# A nanobody against a Chryseobacterium cupin domain-containing protein

Target, a cupin domain-containing protein from Chryseobacterium: MGKSYLAPLTSNKDVNVPLSNVTFEPGCRNNWHSHTGGQLLIVVGGEGLYQERGKPVRRLKPGDIVEIAPNVEHWHGATADNWFSHLATNGNPQTNQNIWLEAVSDEEFAEANKK

Starting nanobody, numbered sequentially along its chain: QVQLVESGGGSVQAGGSLRLSCAASGSISSFDQIGWYRQAPGKQRELVAAILSSGSTYYADFVKGRFTISRDNAKNTVYLQMNSLKPEDTAVYYCKAITERPERPGELLSYWGQGTQVTVSS

All structures and binding effects described here are computed predictions, not experimental measurements.

## Around target W100 and Q97

The first candidate combines Q33S in CDR1 with G106L in CDR3. Binder Q33 hydrogen-bonds to the backbone of target W100, while G106 only grazes target N30, N31 and W100. The pair is computed to be unfavorable, and the starting design remains the baseline. The candidate has no reliably predicted pose, so neither new contacts nor separate effects can be assigned.

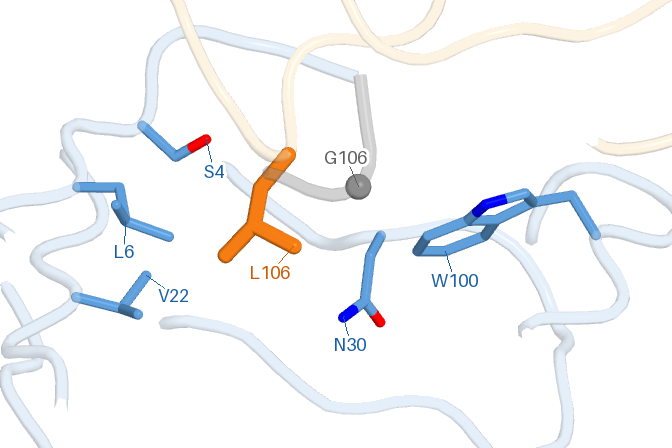
G106L near target S4, L6, V22, N30 and W100, with the old side chain gray, the new one orange and target residues blue. These views use one predicted model apiece and draw its polar contacts as dashes; the text goes by what most predictions agree on, which may be fewer bonds.

I98L alters a CDR3 isoleucine that just brushes target W100. The modelled interaction gets stronger, and this candidate becomes the baseline. Leucine now rests against the tryptophan. It branches one carbon farther from the backbone than isoleucine, which probably brings its methyl groups within better reach of the broad indole ring.

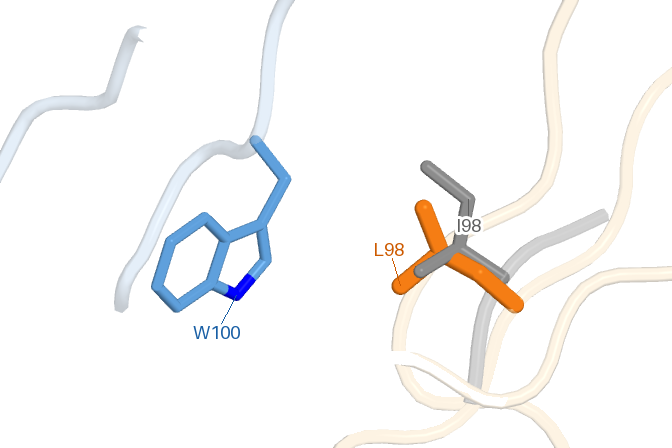
I98L beside target W100.

Next, S56Y in CDR2 comes with R104S in CDR3. Binder S56 hydrogen-bonds to target Q97, and R104 makes only glancing contact with target S4. Together the changes are predicted to be advantageous, and both are kept. Y56 lies across target T36, Q97 and I99, while S104 hydrogen-bonds to the S4 backbone. Binder P105 gains contact with S4, although hydrogen bonds from binder E100 to target N98 and from binder E107 to the S4 backbone disappear. Either substitution could account for the gain.

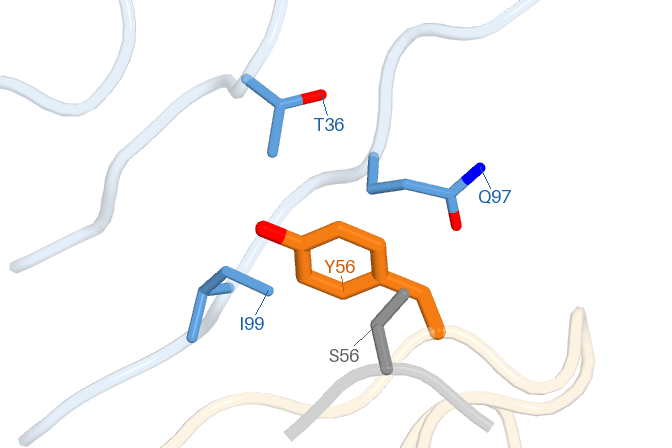
S56Y with target T36, Q97 and I99.

## CDR3 between the target's N-terminus and W100

G106S adds a side chain where the binder's backbone already hydrogen-bonds to target M1 and S4. The change is computed to be favorable and joins the baseline. Serine preserves those bonds and adds others to the backbones of target G2 and S4 and to the S4 side chain. Its small hydroxyl appears to secure the target's N-terminal segment, outweighing the contacts binder P105 loses with S4 and Y5.

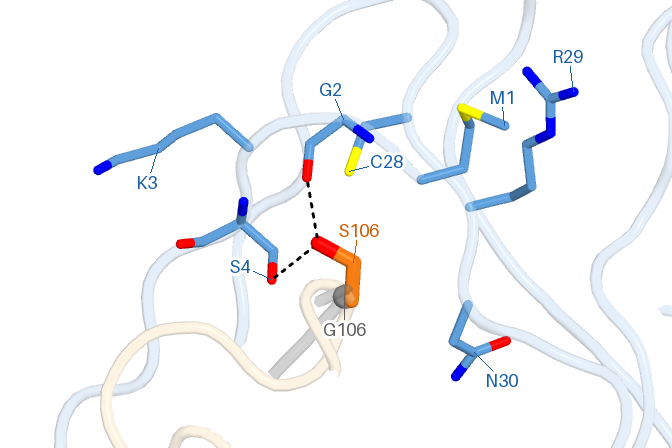
G106S among target M1, G2, K3, S4, C28, R29 and N30.

Binder E100 both hydrogen-bonds to and leans against target W100, and E100D shortens it by one methylene. The modelled interaction gets much weaker, so glutamate stays. Aspartate retains both kinds of contact, which leaves the size of the loss poorly explained locally. Elsewhere, binder Q33 loses its packing with W100, framework L47 leaves target L101, and binder E103 loses its backbone bond to target L6. A charge held closer to the main chain may unsettle the loop.

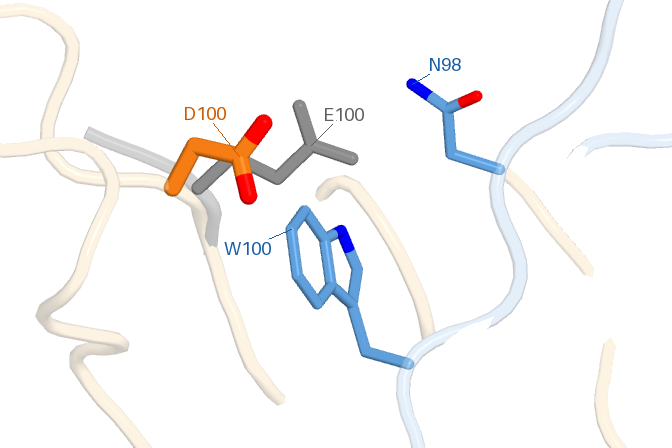
E100D near target N98 and W100.

S104Y replaces the binder serine that hydrogen-bonds to the backbone of target S4. This is predicted to be damaging, and the baseline stands. Tyrosine settles against target Y5 but gives up the bond, and binder P105 trades target V22 for S4 and Y5. The added aromatic contact apparently does not repay the loss of a short polar link.

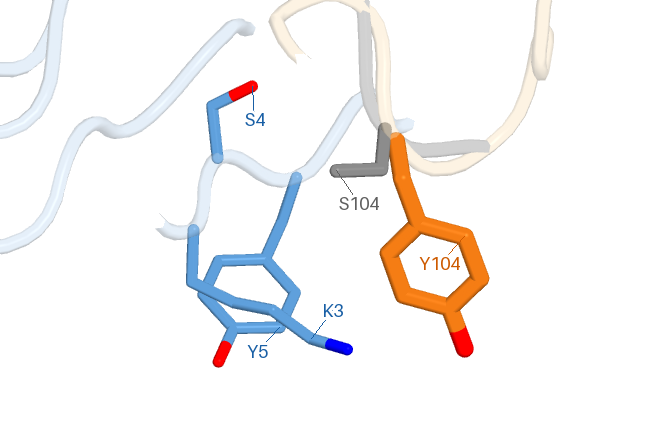
S104Y alongside target K3, S4 and Y5.

Binder P105 sits against the hydrophobic target strand residues L6 and V22. With P105V, the modelled interaction gets weaker, and proline is retained. Valine keeps both partners, reaches target F24 and makes a backbone hydrogen bond to S4, but binder S104 loses its own bond to S4. Proline's ring may matter because it restrains the loop and positions its neighbors.

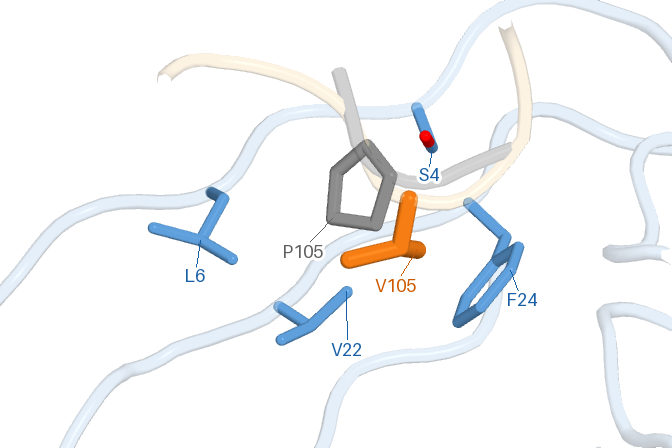
P105V with target S4, L6, V22 and F24.

## The flanking contacts in CDR2 and CDR3

In CDR2, S54I removes a hydroxyl that hydrogen-bonds to target Q97. The candidate is computed to be unfavorable and is set aside. Isoleucine still touches Q97 but cannot hydrogen-bond through its side chain, and binder Q33 loses its packing with target W100. The glutamine's amide seems to be better served by a polar partner here.

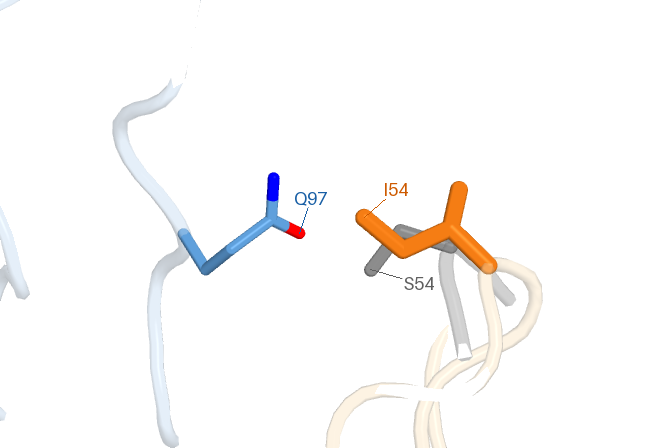
S54I next to target Q97.

L108A trims a CDR3 leucine that lies against target N31 and W100. The prediction is that this is highly damaging, so L108 stays. Alanine makes no lasting contact with the target. The backbone bond between binder E103 and target L6 also goes, as do the links from binder S104 to target S4 and binder Y58 to target L101. Leucine's bulk probably both covers the tryptophan and braces the loop.

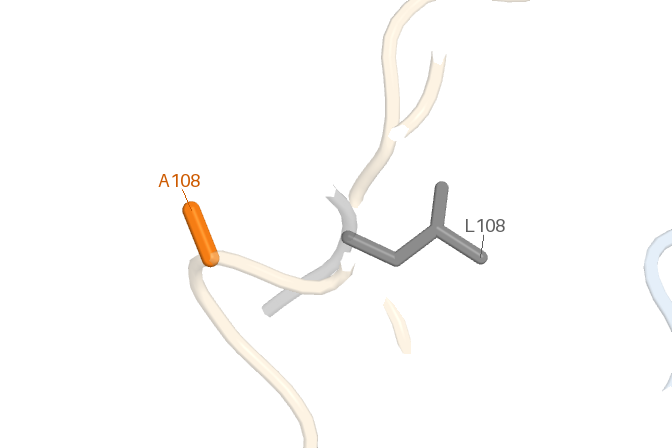
L108A, with the old binder laid onto the new pose and no target residue close enough to be drawn.

Y56I exchanges the CDR2 ring that spans target T36, Q97 and I99 for a smaller, branched side chain. The change is predicted to be tolerated, with no clear gain, and the baseline keeps tyrosine. Isoleucine contacts only Q97. Meanwhile binder E100 regains its bond to target N98, and binder L47 loses target L101. Tyrosine's wider coverage therefore seems dispensable.

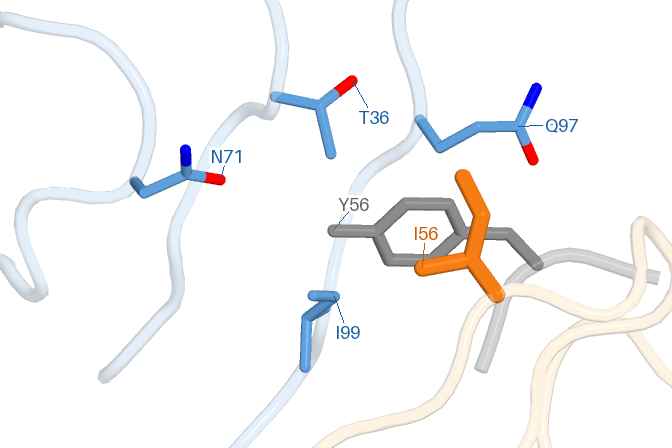
Y56I near target T36, N71, Q97 and I99.

## The CDR3 tip and target S4

S104T and S106K arrive together. Binder S104 bonds to the backbone of target S4, and S106 hydrogen-bonds with target M1, G2 and S4. The modelled interaction becomes far weaker, and neither change is kept. T104 only skims target S4 and Y5, while K106 lies against target V22, which binder P105 no longer touches. Losing the hydrogen bonds of both serines is the likely cause, though their shares cannot be separated.

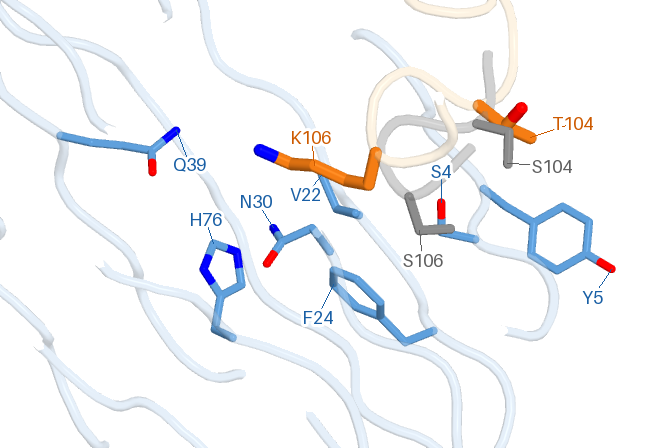
S106K and S104T with target S4, Y5, V22, F24, N30, Q39 and H76.

S106F alters only the binder serine linked to target M1, G2 and S4. It is computed to be strongly unfavorable, leaving the baseline as it was. Phenylalanine meets target V22, F24, N30 and W100, but all the serine's hydrogen bonds vanish, along with binder E103's bond to target L6 and P105's contact with V22. Even among aromatic neighbors, a large ring seems a poor exchange for that network.

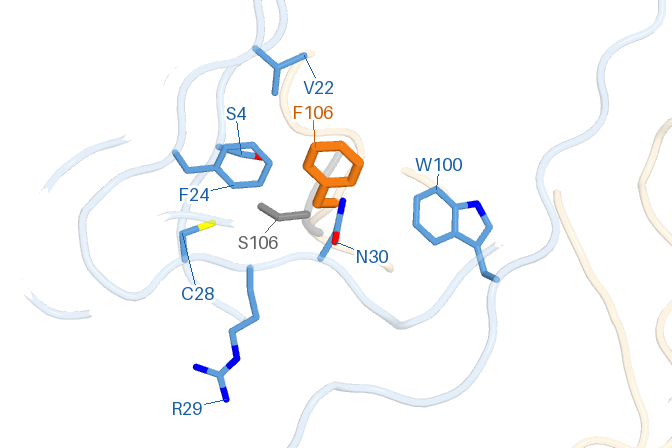
S106F among target S4, V22, F24, C28, R29, N30 and W100.

S106T adds a methyl group to the same serine, the partner of target M1, G2 and S4. The modelled interaction is essentially unchanged, and serine stays. Threonine preserves the hydrogen bonds and fits against target S4, F24, C28, R29 and N30, while binder P105 loses V22. This suggests that the hydroxyl is what counts, with room for a little extra bulk.

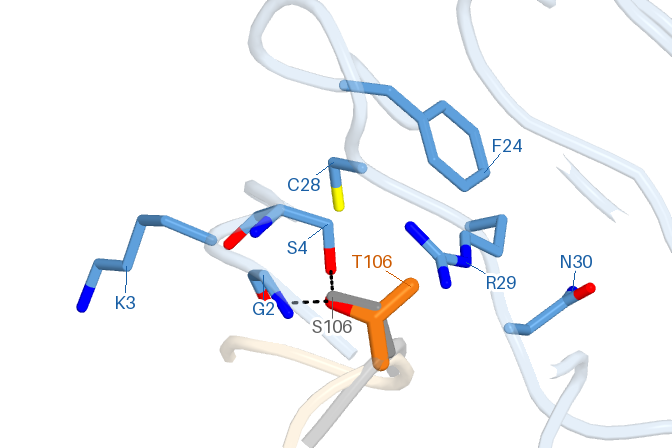
S106T with target G2, K3, S4, F24, C28, R29 and N30.

Another candidate pairs S104L with S106Y, replacing the binder serines that hold target S4 and, through S106, M1 and G2. It is predicted to be severely damaging and is dropped. L104 finds no stable partner, while Y106 touches target V22, F24, N30 and W100 without restoring the hydrogen bonds. The resemblance to S106F suggests that the ring could be enough to explain the loss, its hydroxyl lying too far out to stand in for serine's.

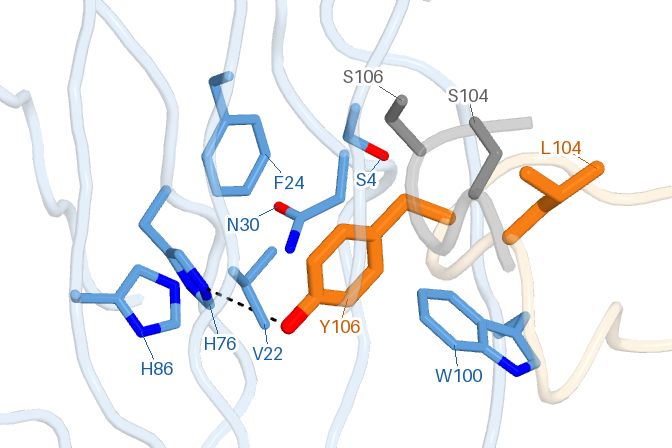
S106Y and S104L near target S4, V22, F24, N30, H76, H86 and W100.

## CDR3 along target W100, L6 and the N-terminus

L98E and E103D affect the binder leucine resting on target W100 and the glutamate whose backbone bonds to that of target L6. The combination is computed to be unfavorable, and the baseline holds. E98 hardly reaches the tryptophan, while D103 forms a salt bridge with target K3 and loses the L6 bond. The new charge pair apparently cannot offset what is lost, but neither change is tested alone.

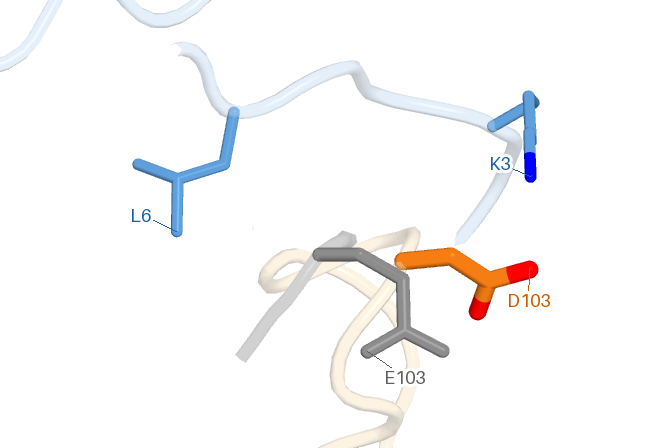
E103D with target K3 and L6.

E100V and E103G remove the binder glutamate that hydrogen-bonds to and touches target W100, along with the one whose backbone pairs with target L6. The modelled interaction gets stronger, and both changes enter the baseline. V100 packs against W100 without a hydrogen bond, and G103 keeps the L6 link, which needs no side chain. Binder S106 gains target N30 and E107 gains G2 and K3, while binder Y58 loses L101 and P105 loses V22. A nonpolar neighbor for the indole or a more pliable turn could each contribute.

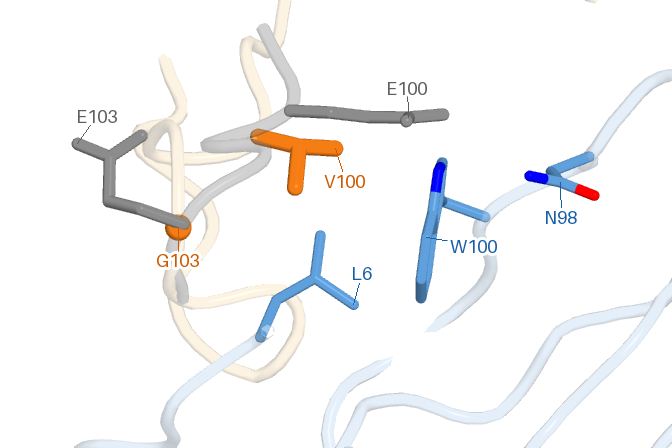
E103G and E100V near target L6, N98 and W100.

S106G returns glycine to a position where binder serine now touches target F24 and N30 as well as bonding to M1, G2 and S4. The reversal is computed to be highly unfavorable, so serine is retained. Only the bonds from the binder's backbone to M1 and S4 survive, and binder E107 loses G2 and K3. Smallness alone appears insufficient without the hydroxyl.

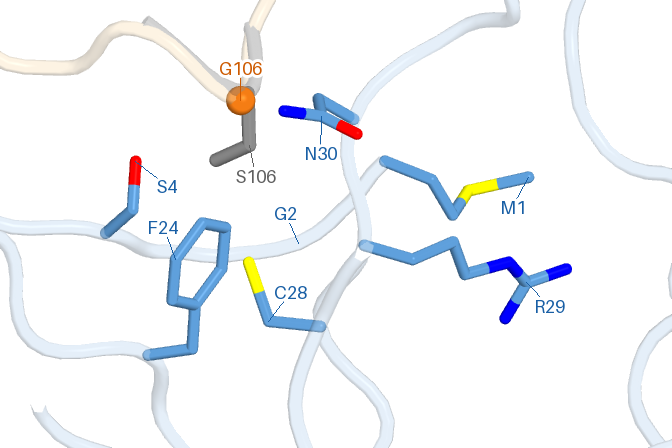
S106G among target M1, G2, S4, F24, C28, R29 and N30.

V100D puts a carboxylate where binder valine rests against target W100. The modelled interaction weakens sharply, and valine stays. Aspartate scarcely contacts the ring, and binder Q33 loses its packing there, as it does with E100D. Since both glutamate and valine fare better, the problem is probably a charge on a short side chain with little nonpolar surface to offer.

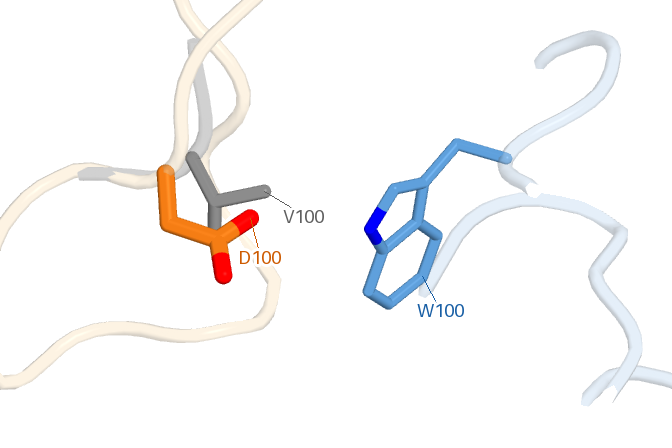
V100D beside target W100.

## What the target asks of a binder

The best design carries S56Y, I98L, E100V, E103G, R104S and G106S. Its predicted interaction is far stronger than that of the starting nanobody, and its interface is modelled with confidence.

Final sequence: QVQLVESGGGSVQAGGSLRLSCAASGSISSFDQIGWYRQAPGKQRELVAAILSSGYTYYADFVKGRFTISRDNAKNTVYLQMNSLKPEDTAVYYCKALTVRPGSPSELLSYWGQGTQVTVSS

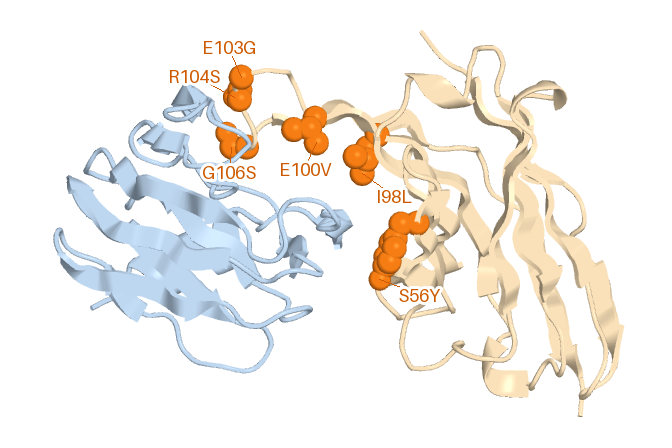
The final complex, with the target pale blue, the binder pale orange and side chains that differ from the start as orange spheres.

The predictions favor nonpolar cover for target W100, supplied by binder L98, V100 and L108, with Q33 bonding to its backbone. They disfavor aspartate at binder position 100 and trimming L108 to alanine.

At the target's N-terminal segment, they favor small hydrogen-bonding side chains: serine at binder position 104 and serine or threonine at 106. Proline at 105 suits target L6, while position 103 can bond to L6 through its backbone alone. Aromatic rings at 104 or 106, and glycine at 106, are best avoided.

Around target Q97 and I99, the modelled interface uses binder L52 and Y58 for packing, prefers serine to isoleucine at 54, and accepts tyrosine or isoleucine at 56. Across these candidates, extra packing generally fails to compensate in the predictions when it costs the hydrogen bonds at the CDR3 tip.